Student: The target is a glutaredoxin family protein from Poribacteria bacterium: MVQQEVIIYTKRGDISSELLKKRFNREGVKYKEFDVSTDAEARKEMLELSGGQDIVPVVVMGERVLVGLESGR

The starting nanobody, numbered sequentially along its chain, is: QVQLVESGGGPVEAGGSLRLSCAASGRTDSIKLMAWFRQAPGKEREFLSVLLMRRGLASIADSVKGRFTMSRDPAKITVYLQMNGLKPEDTAVYYCAAIRGSVSNYLSIVEDYDDWGQGTQVTVSS

Folding the sequences together gives this model.
Amino acid sequence: MVQQEVIIYTKRGDISSELLKKRFNREGVKYKEFDVSTDAEARKEMLELSGGQDIVPVVVMGERVLVGLESGR
Amino acid sequence: QVQLVESGGGPVEAGGSLRLSCAASGRTDSIKLMAWFRQAPGKEREFLSVLLMRRGLASIADSVKGRFTMSRDPAKITVYLQMNGLKPEDTAVYYCAAIRGSVSNYLSIVEDYDDWGQGTQVTVSS
């Protein structure tokens, strides 16, 4: 399991998560998605990255961690 | 209360490869992220890569993408930096670091890392 692409944490039904994925797909960005509504370990990881903020999407890209609306850009 | 020990550095010819290891001990269950940095003489520490310890996922800095990869041994708290296509400008002390506390929006912020290894020298000759 070696992933060198963008890592995203999303929730099913979350509008910001869906808009992010639409943009990434349109722009050809390769990403690996973790649905925190069904994956408890992914949710814990998301919370560690967000400083405890229970907000999606969370994106890890290179050296950056983008949280919430900021990640949707 | 976490100790990090790097190994695997040394001299290497340009175009060659090295694999660095960082073994963690102590309260390793508290580690959220492990990262590799490097520091060339007279320069600031440069972020290279991070591994998200819970799921073993890695994110690599653009400057070394395609040449460097980060991984871990699933059986123990050891992370690796595989370096291919080495160039003289890769000459530096390579550091392993860990975050146990808060993660910020930039994984390259040196002050966010709670634990650091002593570093291992990589010297790339032409």

Tutor: All structures and binding changes here are computational predictions, not experimental observations.

Student: What does the first round, R54→F/L107→Y, do to the nanobody?

Tutor: It ranks far lower than the starting design. In CDR2, R54 forms salt bridges with the target's E41 and E48, while L107 in CDR3 rests against its E63 and V65. Phenylalanine cannot keep those bridges, but the variant has no reliable pose, and this round cannot separate the two mutations.

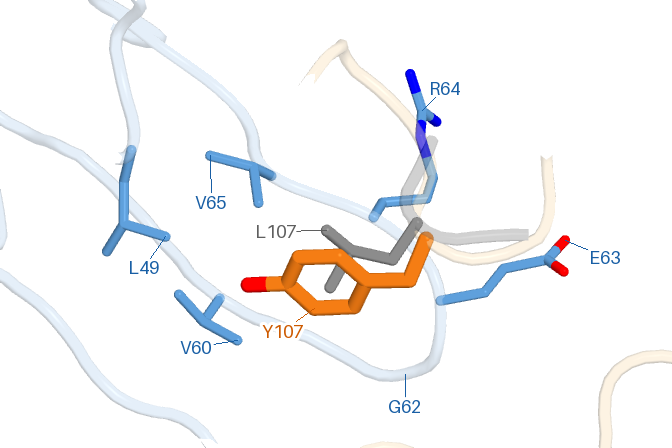
L107→Y near V60, E63 and V65, with the old side chain gray, the new one orange and target residues blue. Each close-up shows one of several predicted models, with close polar atoms joined by dashes; the text counts only contacts that most of the models share.

Student: What about L107→H?

Tutor: It is predicted to impair binding severely. Besides packing, L107 shares a backbone hydrogen bond with the target's E63. The histidine variant cannot be placed confidently; a polar ring may suit the surface around target V65 poorly.

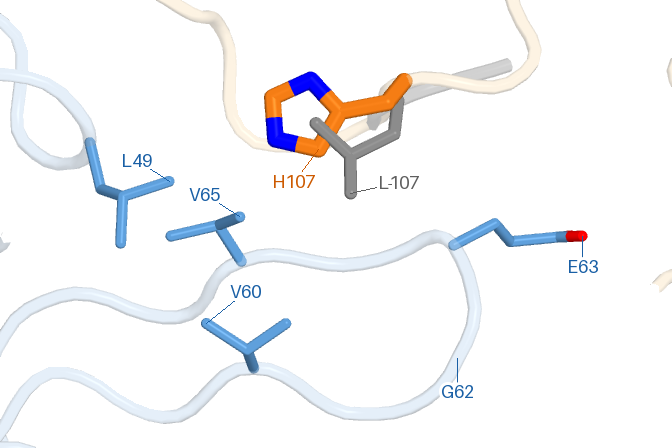
L107→H beside target V60, E63 and V65.

Student: And next door, Y106→F?

Tutor: That is predicted to be tolerated, ranking about level with the parent, meaning the best design so far. Either ring lies against the target's R64, so the hydroxyl seems dispensable. The parent changes only when a variant ranks higher, so Y106 stays.

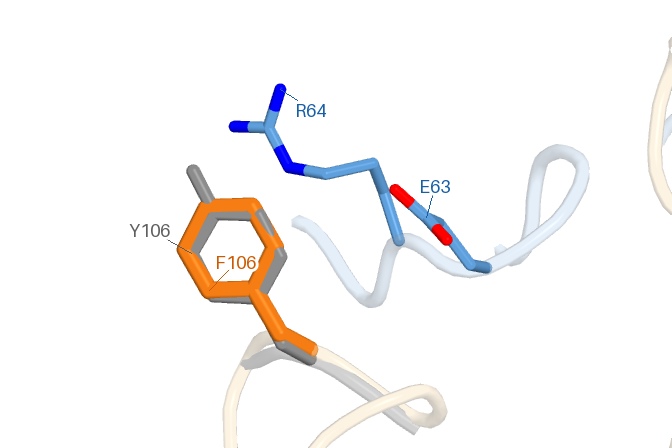
Y106→F with target E63 and R64.

Student: How does R54→K fare?

Tutor: It ranks lower. Arginine bridges E41 and E48 on a target helix, despite the like charge of K44 nearby. Lysine keeps the charge but yields no dependable pose, suggesting that arginine's reach and broad, forked tip matter.

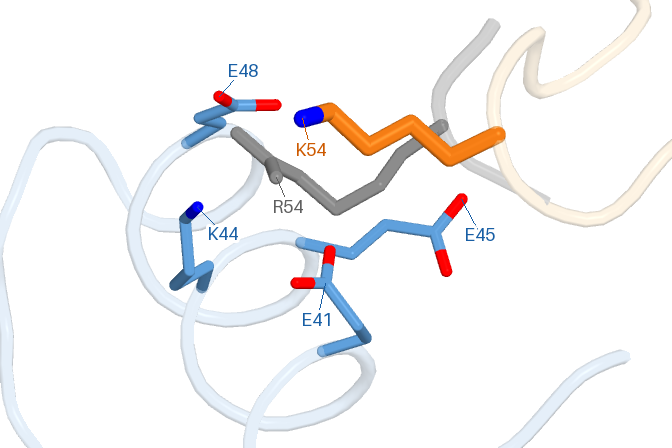
R54→K facing target E41, K44, E45 and E48.

Student: What happens with L33→F in CDR1?

Tutor: The ranking hardly moves. Leucine has no steady target contact, whereas phenylalanine reaches the target's E48 and L49. Meanwhile, the binder's L52 loses touch with E45 and L49, so gain and loss may cancel.

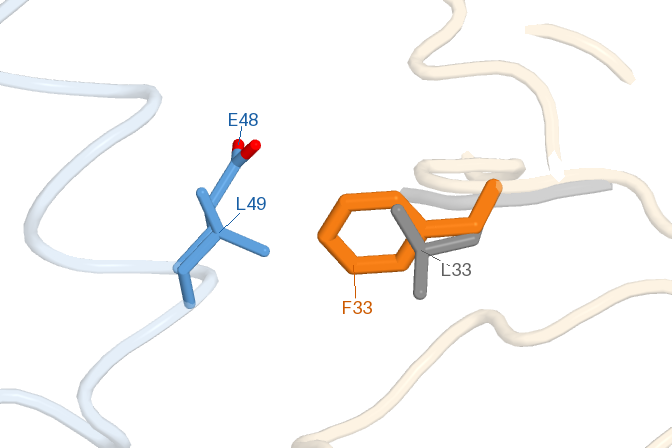
L33→F near target E48 and L49.

Student: And L52→K in CDR2?

Tutor: It is predicted to be very damaging. L52 lies against the target's E45 and L49, and no trustworthy pose emerges with lysine. Even with glutamates nearby, burying a charge beside L49 is probably costly.

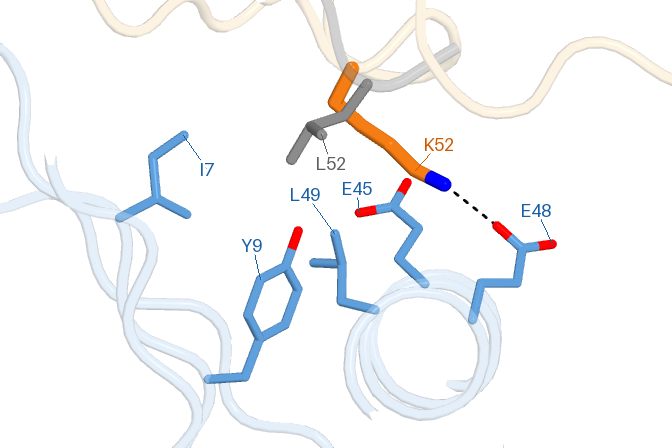
L52→K among target I7, Y9, E45 and L49.

Student: What does L57→I/S59→H do in that loop?

Tutor: The pair ranks far lower. In the parent, L57 covers the target's I7 and F34, and S59 hydrogen-bonds to its G62 backbone. The variant's placement is uncertain, so either isoleucine's branching or histidine's bulk could be responsible.

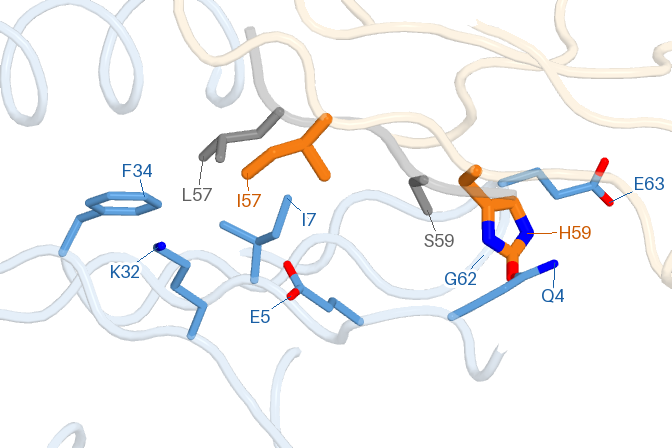
L57→I/S59→H near target I7, F34 and G62.

Student: How about S59→G alone?

Tutor: It is predicted to diminish binding sharply. Glycine lacks the hydroxyl that bonds to target G62, and it makes the chain more flexible. Either could explain the drop, though there is no convincing pose to inspect.

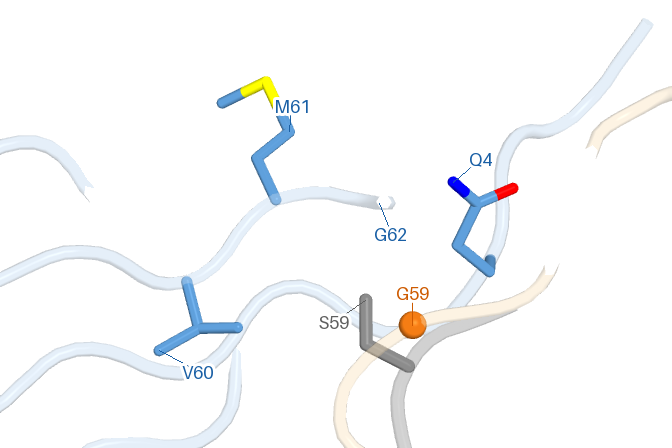
S59→G beside target V60, M61 and G62.

Student: What comes of K32→N/S108→D?

Tutor: That ranks lower. The binder's K32, in CDR1, leans on target E48, while S108, in CDR3, hydrogen-bonds to target E63. Aspartate might repel that glutamate, but with paired mutations and an unsettled pose, the cause remains open.

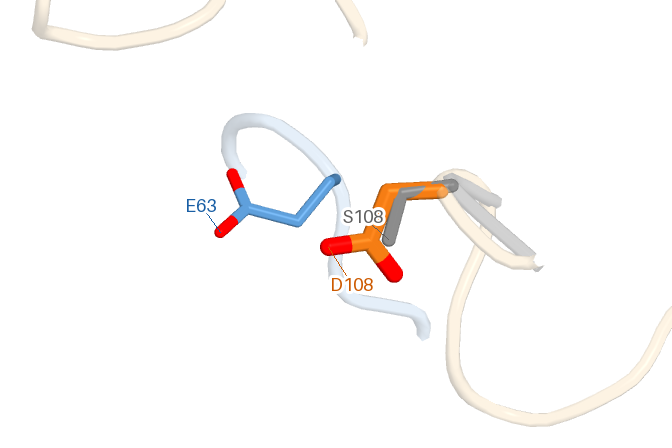
S108→D next to target E63.

Student: What about L52→Y?

Tutor: It is predicted to impair binding heavily, and the model cannot settle on a pose. A rigid ring with a hydroxyl may not fit where leucine meets the target's E45 and L49.

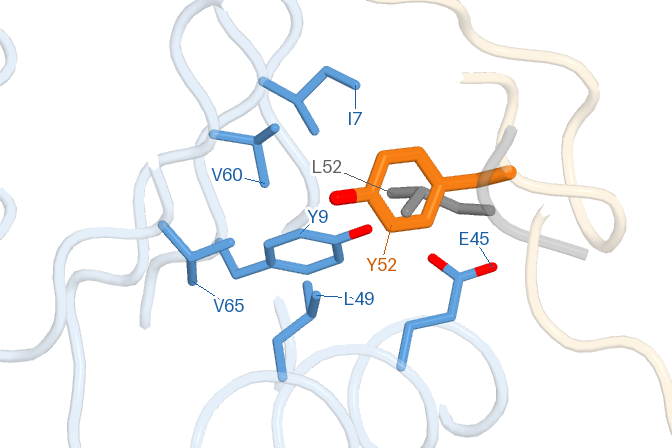
L52→Y among target I7, E45, L49 and V60.

Student: And L107→Y by itself?

Tutor: It ranks far lower, again without a reliable pose. Replacing the leucine that lies against target E63 and V65 could therefore account for the first round's drop, although R54→F may also have contributed.

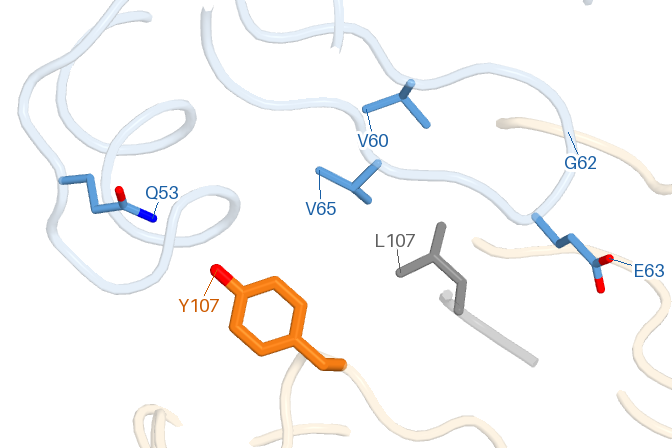
L107→Y laid onto the earlier design's pose, near target V60, E63 and V65.

Student: How does L33→Y turn out?

Tutor: It is predicted to be tolerated, with no gain. Tyrosine finds a contact with target L49, but the binder's L52 trades E45 and L49 for I7, and its R55 loses a backbone hydrogen bond to E45. As with phenylalanine, the ring seems merely to redistribute contacts.

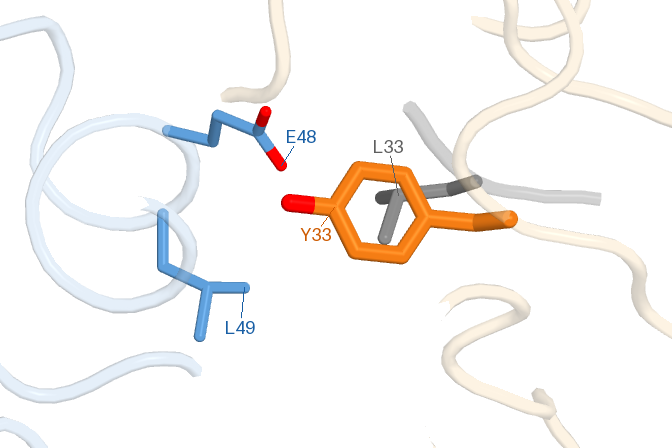
L33→Y near target E48 and L49.

Student: What about N105→Q/Y106→T in CDR3?

Tutor: This ranks higher and becomes the parent. Q105 keeps the backbone hydrogen bond to the target's V65 and adds packing against V65 and V67 along that strand. T106 only grazes E63 and R64, where tyrosine rested on R64. Glutamine's extra length may help, but neither mutation can be credited separately.

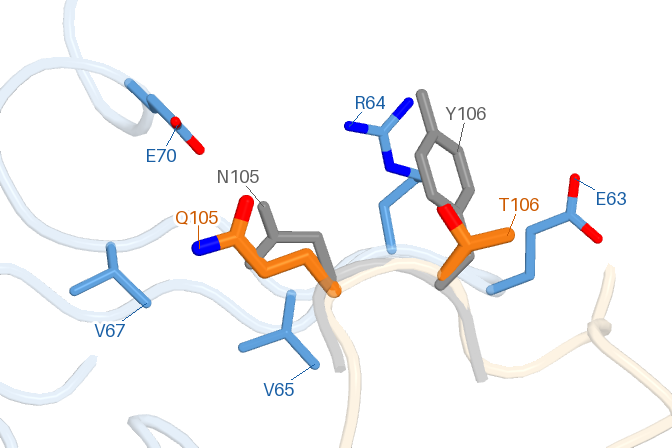
N105→Q/Y106→T along target E63, R64, V65 and V67.

Student: On that parent, what does R55→K do?

Tutor: It is predicted to boost binding and is carried forward. Lysine preserves this CDR2 position's salt bridge to target D39, its backbone hydrogen bond to E45, and its packing with F34, E41, A42 and E45. The benefit may come through its neighbors: L52 now touches target I7, and R54 gains a backbone hydrogen bond to E45 and packing against E48.

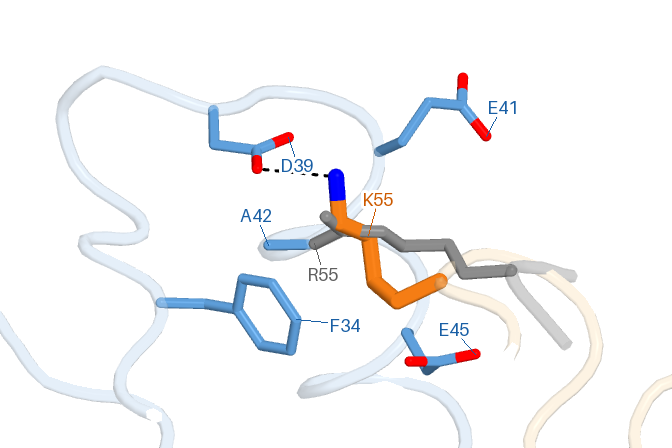
R55→K with target F34, D39, A42 and E45.

Student: And L57→A?

Tutor: That is predicted to be advantageous, so it joins the parent. Leucine touches the target's I7, K32 and F34; alanine keeps I7 and F34. Elsewhere, the binder's F47, L52 and K55 gain packing with target G62, Y9 and D39, respectively. A smaller side chain perhaps lets CDR2 settle closer.

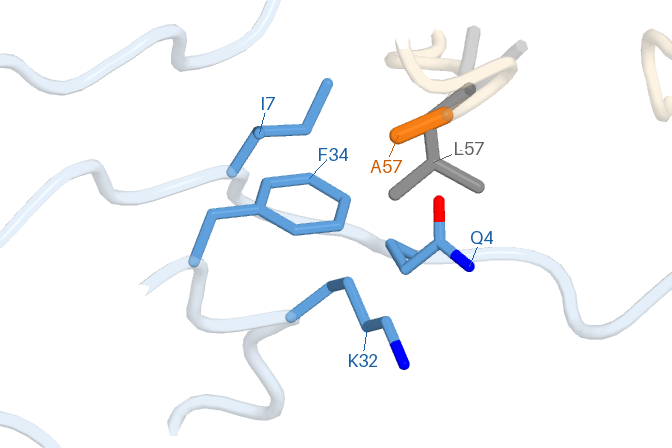
L57→A against target I7, K32 and F34.

Student: How does L107→Y behave in this background?

Tutor: It ranks far lower. This time tyrosine can be placed, keeping leucine's contacts and adding target V60, yet the packing just gained by F47, L52 and K55 disappears. Its own contacts do not explain the drop; its bulk may disturb the wider fit.

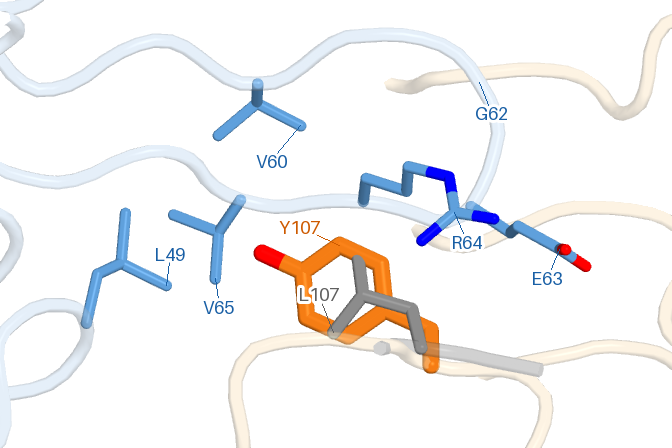
L107→Y among target L49, V60, E63 and V65.

Student: What does Q105→Y bring?

Tutor: Predicted binding is essentially unchanged, so Q105 stays. Tyrosine retains the contacts with target V65, touches S50 and V67, and hydrogen-bonds to Q53 and the S50 backbone. However, the binder's F47 loses G62 and its L52 loses Y9, possibly offsetting those additions.

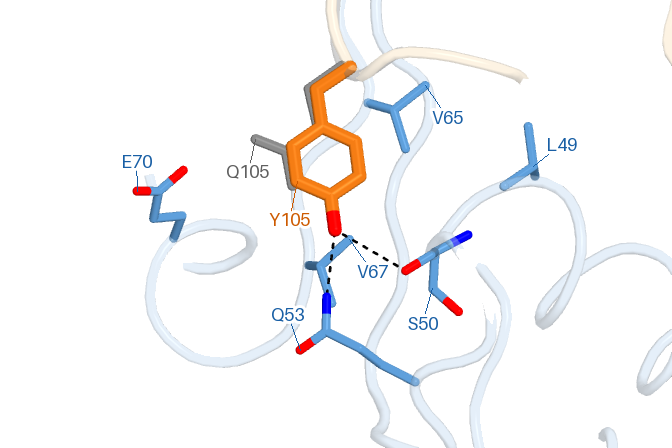
Q105→Y near target S50, Q53, V65 and V67.

Student: And L52→M?

Tutor: It ranks about the same and is not kept. Methionine holds on to the target's I7, E45 and L49 and exchanges Y9 for V60, while the binder's M53 loses a backbone hydrogen bond to E45. Unlike lysine or tyrosine, a flexible nonpolar chain appears to stand in for leucine.

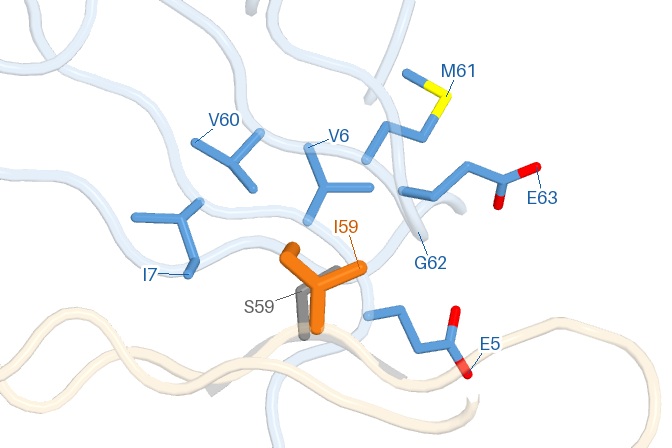
S59→I laid onto the earlier design's pose, near target I7, V60 and G62.

Student: Taking the rounds in sequence, S59→I/V103→T comes just before that one, on the same parent. How does it fare?

Tutor: It is predicted to diminish binding greatly, leaving no credible pose. Isoleucine cannot make serine's hydrogen bond to target G62, and threonine puts a hydroxyl where V103, in CDR3, meets target L49. The earlier S59→G result makes position 59 a suspect, but V103→T is never isolated. The parent therefore enters the L52→M round unchanged.

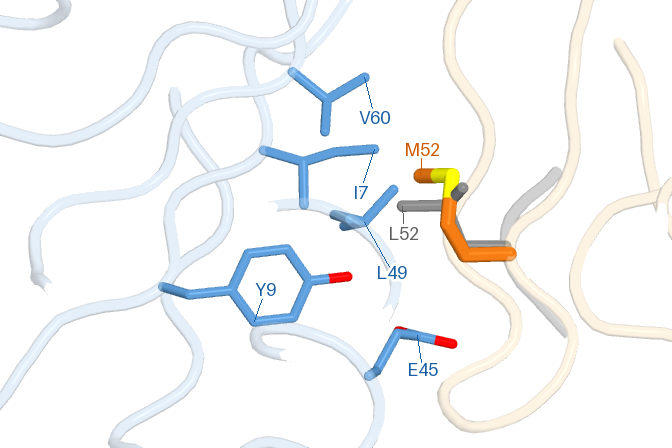
L52→M among target I7, Y9, E45, L49 and V60.

Student: Which design is best overall?

Tutor: The one carrying R55→K/L57→A/N105→Q/Y106→T, which ranks far higher than the start and has a confidently predicted interface: QVQLVESGGGPVEAGGSLRLSCAASGRTDSIKLMAWFRQAPGKEREFLSVLLMRKGAASIADSVKGRFTMSRDPAKITVYLQMNGLKPEDTAVYYCAAIRGSVSQTLSIVEDYDDWGQGTQVTVSS

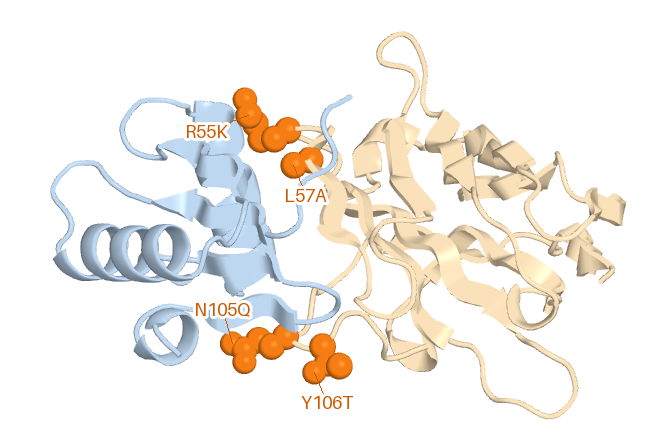
The final complex, with the target pale blue, the binder pale orange and the mutated side chains as orange spheres.

Student: So what does this target want from a binder?

Tutor: The predictions favor positive charges in CDR2 facing its acidic patch: arginine at 54 for E41 and E48, and lysine at 55 for D39. They favor leucine or methionine at 52 against target I7 and L49, a small alanine at 57 over I7 and F34, and serine at 59 for the G62 backbone. In CDR3, they favor backbone hydrogen bonds to target V65 and E63, with glutamine or tyrosine at 105 and leucine at 107; position 106 needs no ring alongside Q105.

They disfavor tyrosine or histidine at 107, lysine or tyrosine at 52, lysine at 54, and losing serine at 59. Extra aromatic contacts at 33 or 105 bring no predicted gain, apparently because contacts elsewhere give way.